# Nanobody variants against a Bacteroidota DUF4286 domain-containing protein

## The starting interface

The starting design is a nanobody that sits across a helical surface of its target, a DUF4286 domain-containing protein from Bacteroidota, and reaches a neighbouring strand with CDR3. All structures and binding effects described here are computed predictions, not measurements.

Target sequence: MYLQNVTFNIDTQAEVEFLSWMKTQHIPEIMATGLPTNFKILKLLTEVHNGGSTYSFQYAFETKQHYDIYEAIHFDGLIAKVDARYKGKYVFFASLLQEMDV

Starting nanobody: QWQLVESGGGLVQAGGSLRLSCTASGFTISSYHMGWYRQTAGNEREWVAYILTSGIISYADSVKGRFTISRDNAKNTVYLQMNSLKPEDTAVYYCAAKKKRTLYNSILYLYWGQGTPVTVSS

This is the structural model for those sequences.
Amino acid sequence: MYLQNVTFNIDTQAEVEFLSWMKTQHIPEIMATGLPTNFKILKLLTEVHNGGSTYSFQYAFETKQHYDIYEAIHFDGLIAKVDARYKGKYVFFASLLQEMDV
Amino acid sequence: QWQLVESGGGLVQAGGSLRLSCTASGFTISSYHMGWYRQTAGNEREWVAYILTSGIISYADSVKGRFTISRDNAKNTVYLQMNSLKPEDTAVYYCAAKKKRTLYNSILYLYWGQGTPVTVSS
């Protein structure tokens, strides 16, 4: 299993509205691509305060190929919707992780 | 400067075929994800087909089994073979290019062609 971790730092004044929009609009659109199989929303509790709050949005992919298709075709258009709504109020970083056998 | 030029659009009867071409200049298509989008009046552009730098190909459900994307790196050209055309395939078709991702904190934007209109009559 592959996990795309998208970390956002969002201005604290926009935080509540951002989470609501993510849950009700943006994440449903991401899942509607049919490529991720699951998601999680995690708040970073051990952060250095800088006027923002940090969240991890994690999307699970069954195969690397599903992720590659998602990243190439859908990811930038989807993240551009975040930019259109929250420009100047956020930064993000994305990483791809592989779940290792234990 | 870089440019994408589509050709091959036109009027065709339902059940017919067209082959669209997209020739790039100013950059080498082998280093880009190459795709086709289409747009009808009053609607957003929708993706139709992609060929990734790795060679992975993906189609929108509405065109699977009818459309085929291919690339010819020597001619710096991407093709869309459209078979069994339907009136609902009527749209302006755009070629698009996107760099392979090397930055994970920025948005990658599509490079667009000018579009080639396709009309499918019943």

Numbering is sequential along each chain and follows no antibody scheme. The binder's His33 in CDR1, Trp47 in the framework, and Tyr50, Leu52 and Ile56 in CDR2 together cover target Gln65, Asp68, Ile69, Ala72, Ile73 and His74. In CDR3, Lys98 and Arg101 form salt bridges to target Asp76, and Arg101 also pairs with target Glu71. Further along that loop, Tyr104 and Asn105 meet the strand, while Ile107 and Leu108 rest on the helical surface.

Each variant is built on and compared with the incumbent, the best design so far.

## The strand contact and CDR2

Variant 1 carries Y104P, replacing a tyrosine that lies against target Phe93 and Ala94 and shares a backbone hydrogen bond with Ala94. Predicted affinity is essentially unchanged, and the starting design remains the incumbent. Proline keeps the hydrogen bond and the Phe93 contact, which suggests that the aromatic ring is dispensable. Elsewhere, binder Ser58 and Ile107 gain contacts with target Ile69 and Phe92, respectively, while binder Lys98 loses its packing against target Ala72.

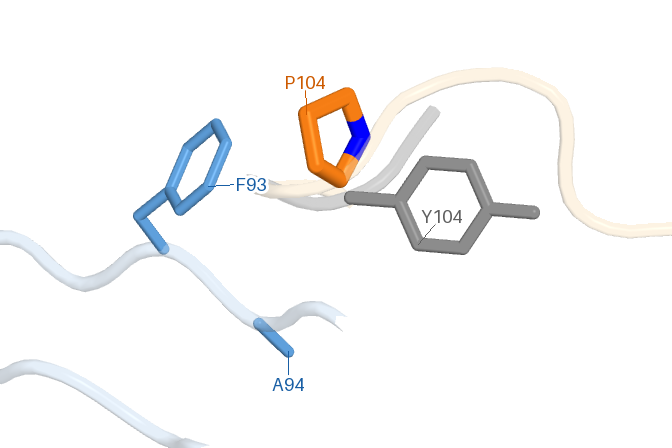
Y104P beside target Phe93 and Ala94, with the old side chain in gray, the new one in orange and target residues in blue. Throughout, dashed lines are the polar contacts of just the one model drawn; the description keeps to bonds found in a majority of the models.

Variant 2, S58A+Y104P, combines the same replacement at the strand with one in CDR2, where Ser58 only grazes target Ile69 and Ile73. The modelled interface improves, and both replacements are carried forward. Ala58 packs against target Ile69, Pro104 keeps the backbone bond, and binder Ile107 again reaches target Phe92. Since Y104P alone is neutral, the gain points to S58A, at least alongside the proline. A methyl group plausibly suits the nonpolar isoleucine better than a hydroxyl does.

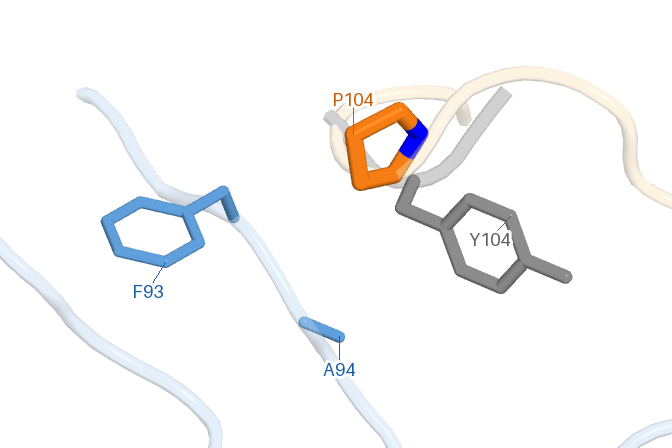
The Y104P replacement of variant 2, with target Phe93 and Ala94.

## The acidic patch

Variant 3 introduces R101H at an arginine that lies along target Glu71 and Phe75 and forms salt bridges with Glu71 and Asp76. Predicted affinity decreases sharply, and the binder can no longer be placed with confidence. Histidine is shorter and mostly uncharged, so it probably cannot engage both carboxylates.

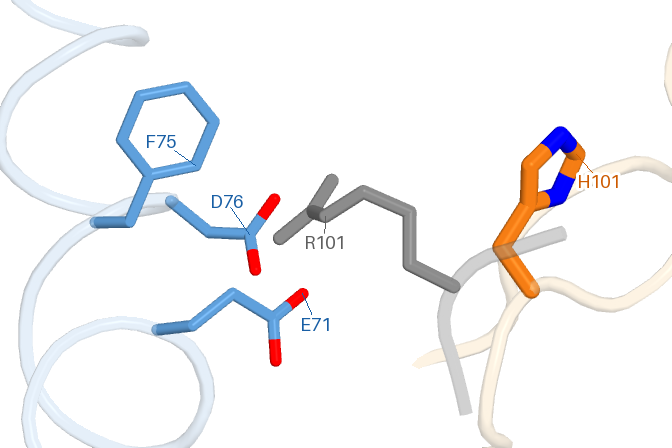
R101H laid onto the incumbent's pose, with target Glu71, Phe75 and Asp76.

In variant 4, H33E replaces the CDR1 histidine that rests on target Ala72. The result is inferior by the score. Glutamate makes only marginal contact with Ala72, although binder Lys98 gains a hydrogen bond to the backbone of target Glu71 and Pro104 gains contact with target Phe93. Lost packing and a negative charge near an acidic surface are both plausible causes.

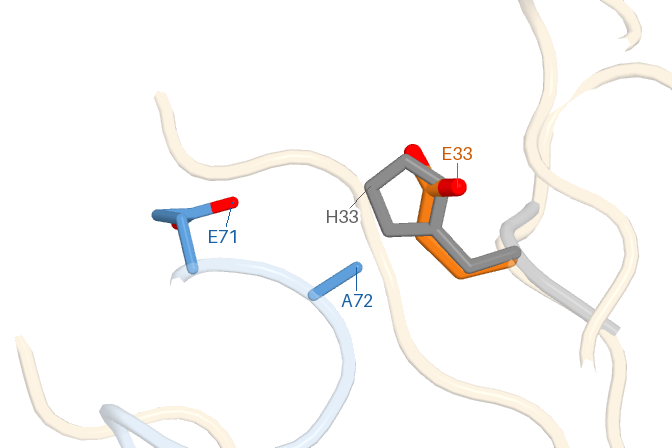
H33E beside target Glu71 and Ala72.

## The CDR3 tip and the CDR2 flank

Variant 5, P104R+N105D, alters the proline that bonds to the backbone of target Ala94 and the asparagine that contacts target Phe93. The pair is expected to hurt severely. No reliable pose emerges, so the effect cannot be traced to a contact or assigned to either replacement. Two new charges and the loss of proline's rigidity may disturb the loop.

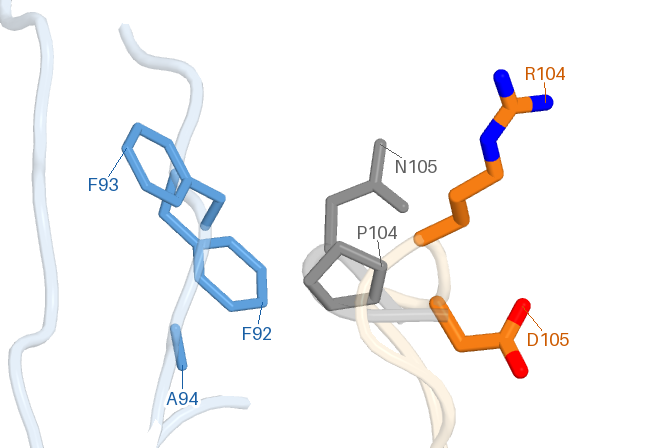
P104R+N105D laid onto the incumbent's pose, with target Phe92, Phe93 and Ala94.

Variant 6 makes the replacement I107L, where isoleucine sits among target Ile79, Ala80, Asp83 and Phe92. The modelled interface deteriorates. Leucine keeps these neighbours except Ala80, and binder Asn105 loses target Phe93, while binder Lys98 and Pro104 gain packing against target Asp76 and Phe93, respectively. The two isomers are alike in size and hydrophobicity, so the position of the branch is likely what matters.

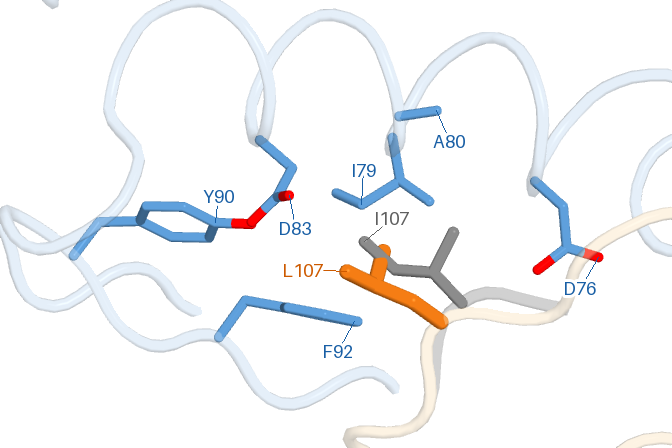
I107L among target Asp76, Ile79, Ala80, Asp83, Tyr90 and Phe92.

In variant 7, N105Y puts an aromatic ring in place of the asparagine that touches target Phe93. Predicted affinity decreases greatly, and the complex has no dependable modelled arrangement. Asparagine may support a local loop conformation that tyrosine adopts less readily.

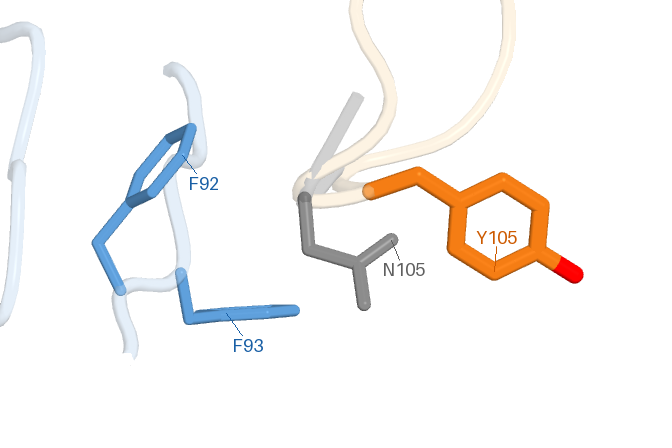
N105Y with target Phe92 and Phe93.

Variant 8 carries I56N in CDR2, where isoleucine lies against target Gln65 and Ile69. It is inferior to the incumbent by the score. Asparagine retains Gln65 but loses Ile69, suggesting that this position needs a nonpolar side chain to cover the target isoleucine.

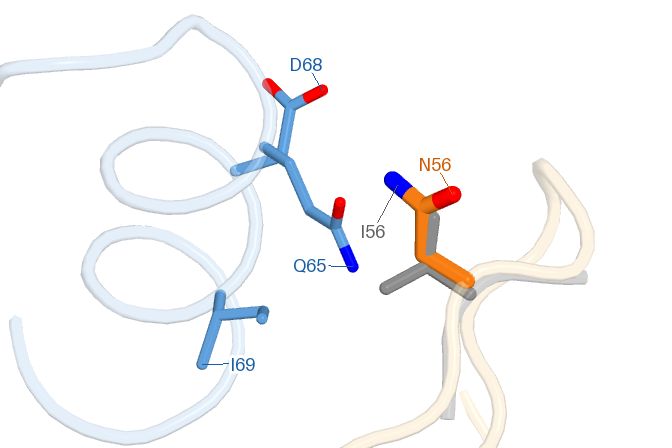
I56N beside target Gln65, Asp68 and Ile69.

Variant 9, R101S+I107L, changes both the arginine paired with target Glu71 and Asp76 and the isoleucine lodged against target Ile79, Ala80, Asp83 and Phe92. The modelled interface deteriorates severely, leaving no trustworthy pose. I107L alone does less damage, so removal of the arginine's salt bridges probably adds to the loss, consistent with R101H.

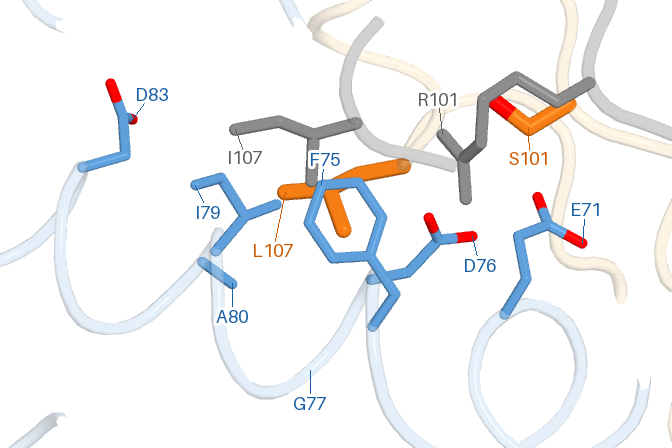
R101S+I107L with target residues including Glu71, Phe75, Asp76, Ile79, Ala80 and Asp83.

## CDR3 between strand and helix

In variant 10, N105G removes the side chain that contacts target Phe93. The score barely moves, and variant 2 stays the incumbent. Glycine only brushes target Phe92, so the asparagine's contact with Phe93 appears to contribute little. Both residues readily adopt turn conformations, which may explain the tolerance in this background.

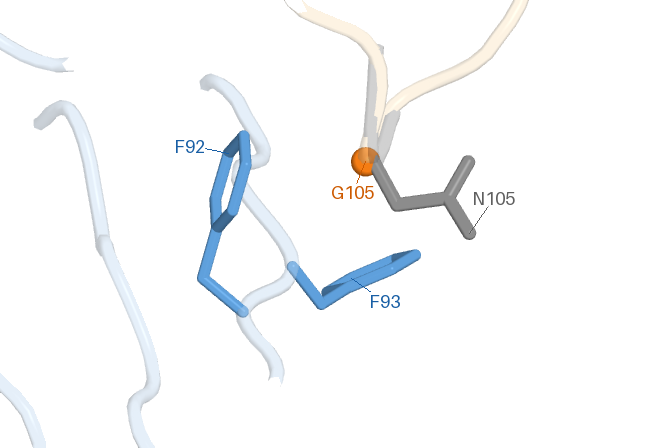
N105G near target Phe92 and Phe93.

Variant 11 introduces S106V at a serine in only slight contact with target Asp76 and Phe92. Predicted affinity increases, and this variant becomes the incumbent. Valine itself touches the target just as lightly, but other binder contacts shift. Lys98 gains a hydrogen bond to the backbone of target Glu71, Ile107 gains target Asp76, and Pro104 takes over target Phe93 from Asn105. The effect is probably indirect, with a nonpolar, branched residue settling the shape of the loop.

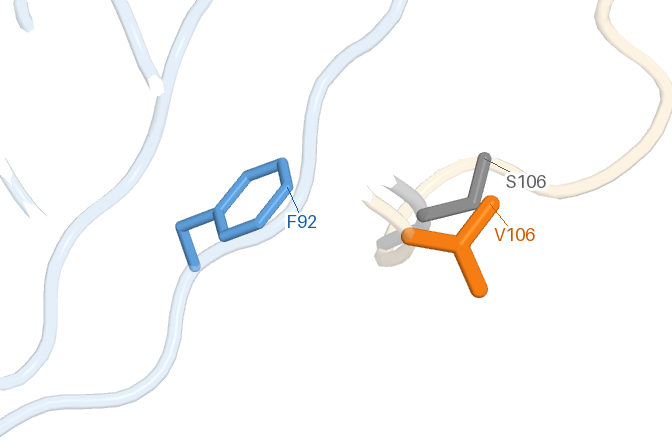
S106V beside target Phe92.

Variant 12 repeats N105G, now next to Val106, where the asparagine merely grazes target Phe92. This time the replacement is expected to hurt. Glycine makes faint contact with target Phe92 and Phe93, which does not explain the loss. Its flexibility may cost more in the valine-containing loop, a reminder that a neutral result need not transfer between backgrounds.

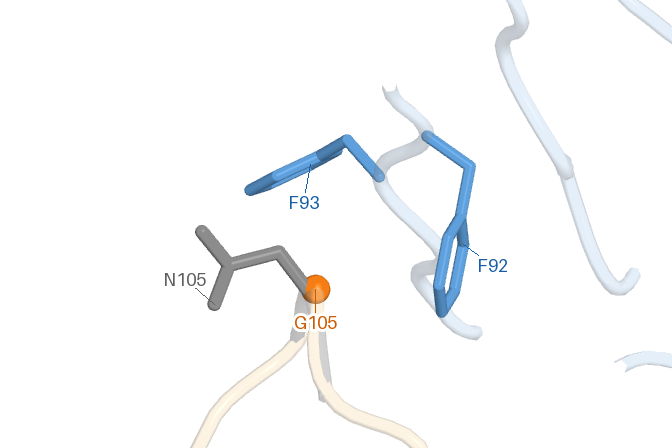
N105G in variant 12, with target Phe92 and Phe93.

Variant 13 is V106T+L108R. Val106 lightly touches target Asp76 and Phe92, while Leu108 packs against Asp76 and hydrogen-bonds to it through the binder backbone. Predicted affinity decreases. Threonine keeps the light contacts, and Arg108 keeps those of leucine while adding salt bridges to target Glu71 and Asp76 and a bond to the Glu71 backbone. Binder Lys98, however, loses its own bond to that backbone and its packing against target Ala72. Arginine may compete with Lys98, or threonine may undo the benefit of valine; the two effects are not separated.

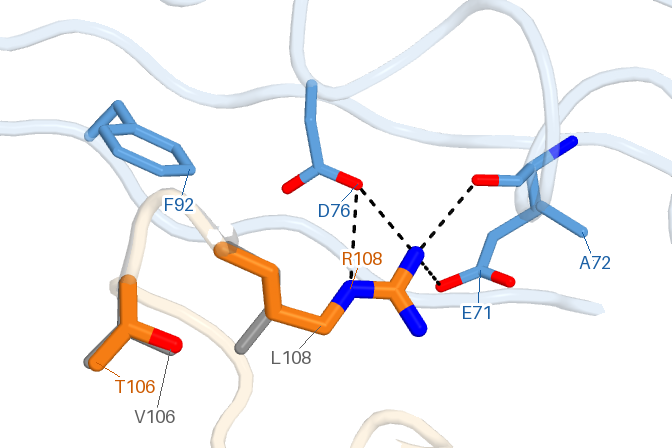
V106T+L108R with target Glu71, Ala72, Asp76 and Phe92.

## The rim of the interface

In variant 14, Y109K replaces a CDR3 tyrosine that has no persistent contact with the target. The variant is superior by the score and becomes the incumbent. Lysine makes no lasting contact either, so the contacts offer no explanation. Added positive charge may complement the acidic target surface at a distance, or the replacement may influence the loop's conformation.

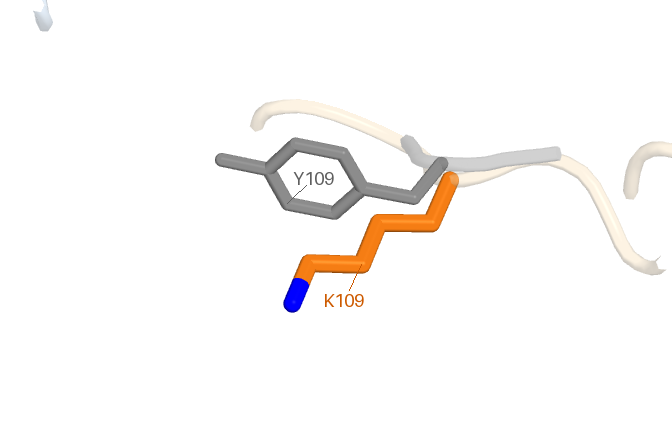
Y109K, with no target residue near enough to be drawn.

Variant 15 carries N105L, at the asparagine that skims target Phe92. The modelled interface deteriorates greatly, even though leucine now packs against target Phe93. Any benefit of that hydrophobic contact may be outweighed by a poorer fit to the loop's geometry.

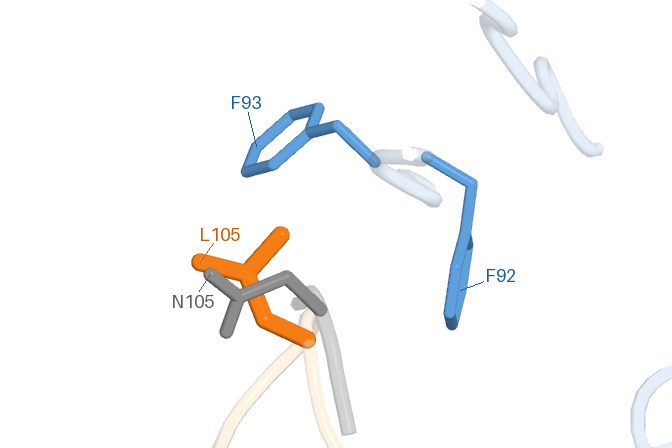
N105L beside target Phe92 and Phe93.

Variant 16, I56L, exchanges the isoleucine resting on target Gln65 and Ile69 for its isomer. Predicted affinity holds about level, and the incumbent keeps Ile56. Leucine preserves both contacts. Taken with I56N, this suggests that hydrophobic character matters more here than branching does.

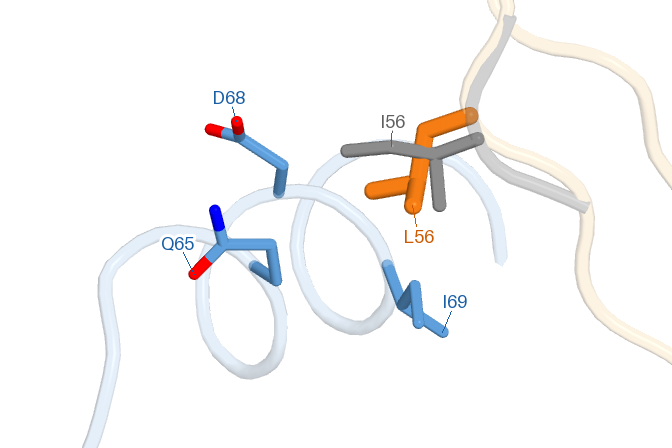
I56L beside target Gln65, Asp68 and Ile69.

In variant 17, N105F replaces the asparagine at the fringe of target Phe92. The change is expected to hurt and is not retained. Phenylalanine makes the same marginal contact and adds no packing. Its penalty is milder than those of leucine and tyrosine, so size alone does not account for the pattern, and a conformational preference for asparagine remains plausible.

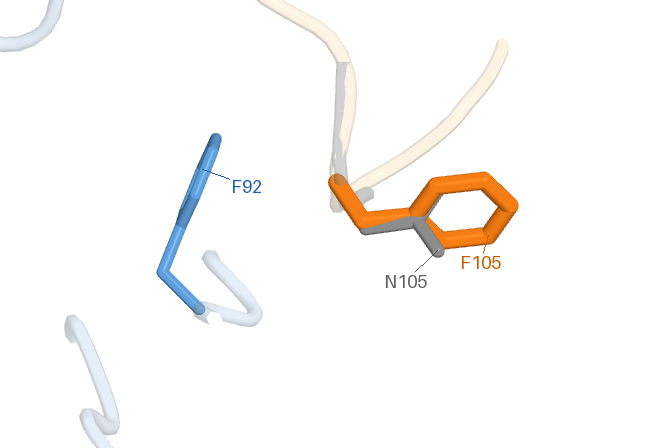
N105F near target Phe92.

## The complete interface

The best design overall is variant 14, which carries S58A+Y104P+S106V+Y109K. It is far superior to the starting design by the score, and its interface is predicted with confidence.

Final nanobody: QWQLVESGGGLVQAGGSLRLSCTASGFTISSYHMGWYRQTAGNEREWVAYILTSGIIAYADSVKGRFTISRDNAKNTVYLQMNSLKPEDTAVYYCAAKKKRTLPNVILKLYWGQGTPVTVSS

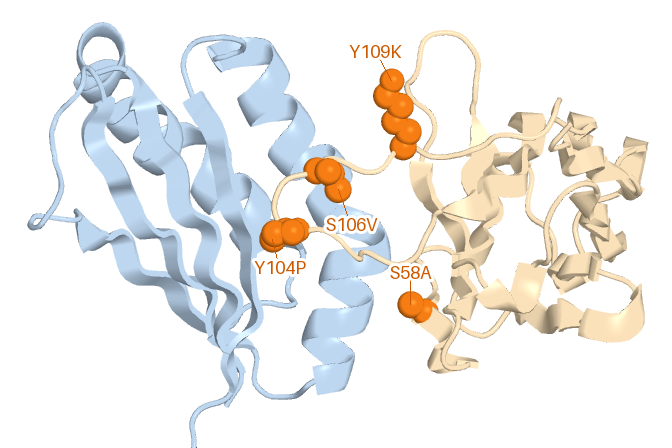
The final complex, with the target in pale blue, the binder in pale orange and side chains that differ from the start as orange spheres.

The predictions favor a binder that meets target Glu71 and Asp76 with long, positively charged side chains, here Lys98 and Arg101, supported by the backbone bond from Leu108. Over target Ile69, Ala72 and Ile73, they favor largely nonpolar packing, with alanine at binder position 58 and isoleucine or leucine at 56, alongside His33. Binder Trp47, Tyr50 and Leu52 complete this surface but are not varied.

In CDR3, isoleucine is preferred to leucine at position 107, between the target's helix and strand. Position 104 holds target Ala94 through its backbone, as either proline or tyrosine. Valine at 106 and lysine at 109 are expected to help despite little or no direct contact, and nothing tried at 105 surpasses asparagine.

On the binder, the predictions disfavor shortening Arg101, placing glutamate at 33 or asparagine at 56, and putting leucine or an aromatic residue at 105. Extra contacts alone are a poor guide, since variants that add salt bridges at 108 or hydrophobic packing at 105 still lose predicted affinity.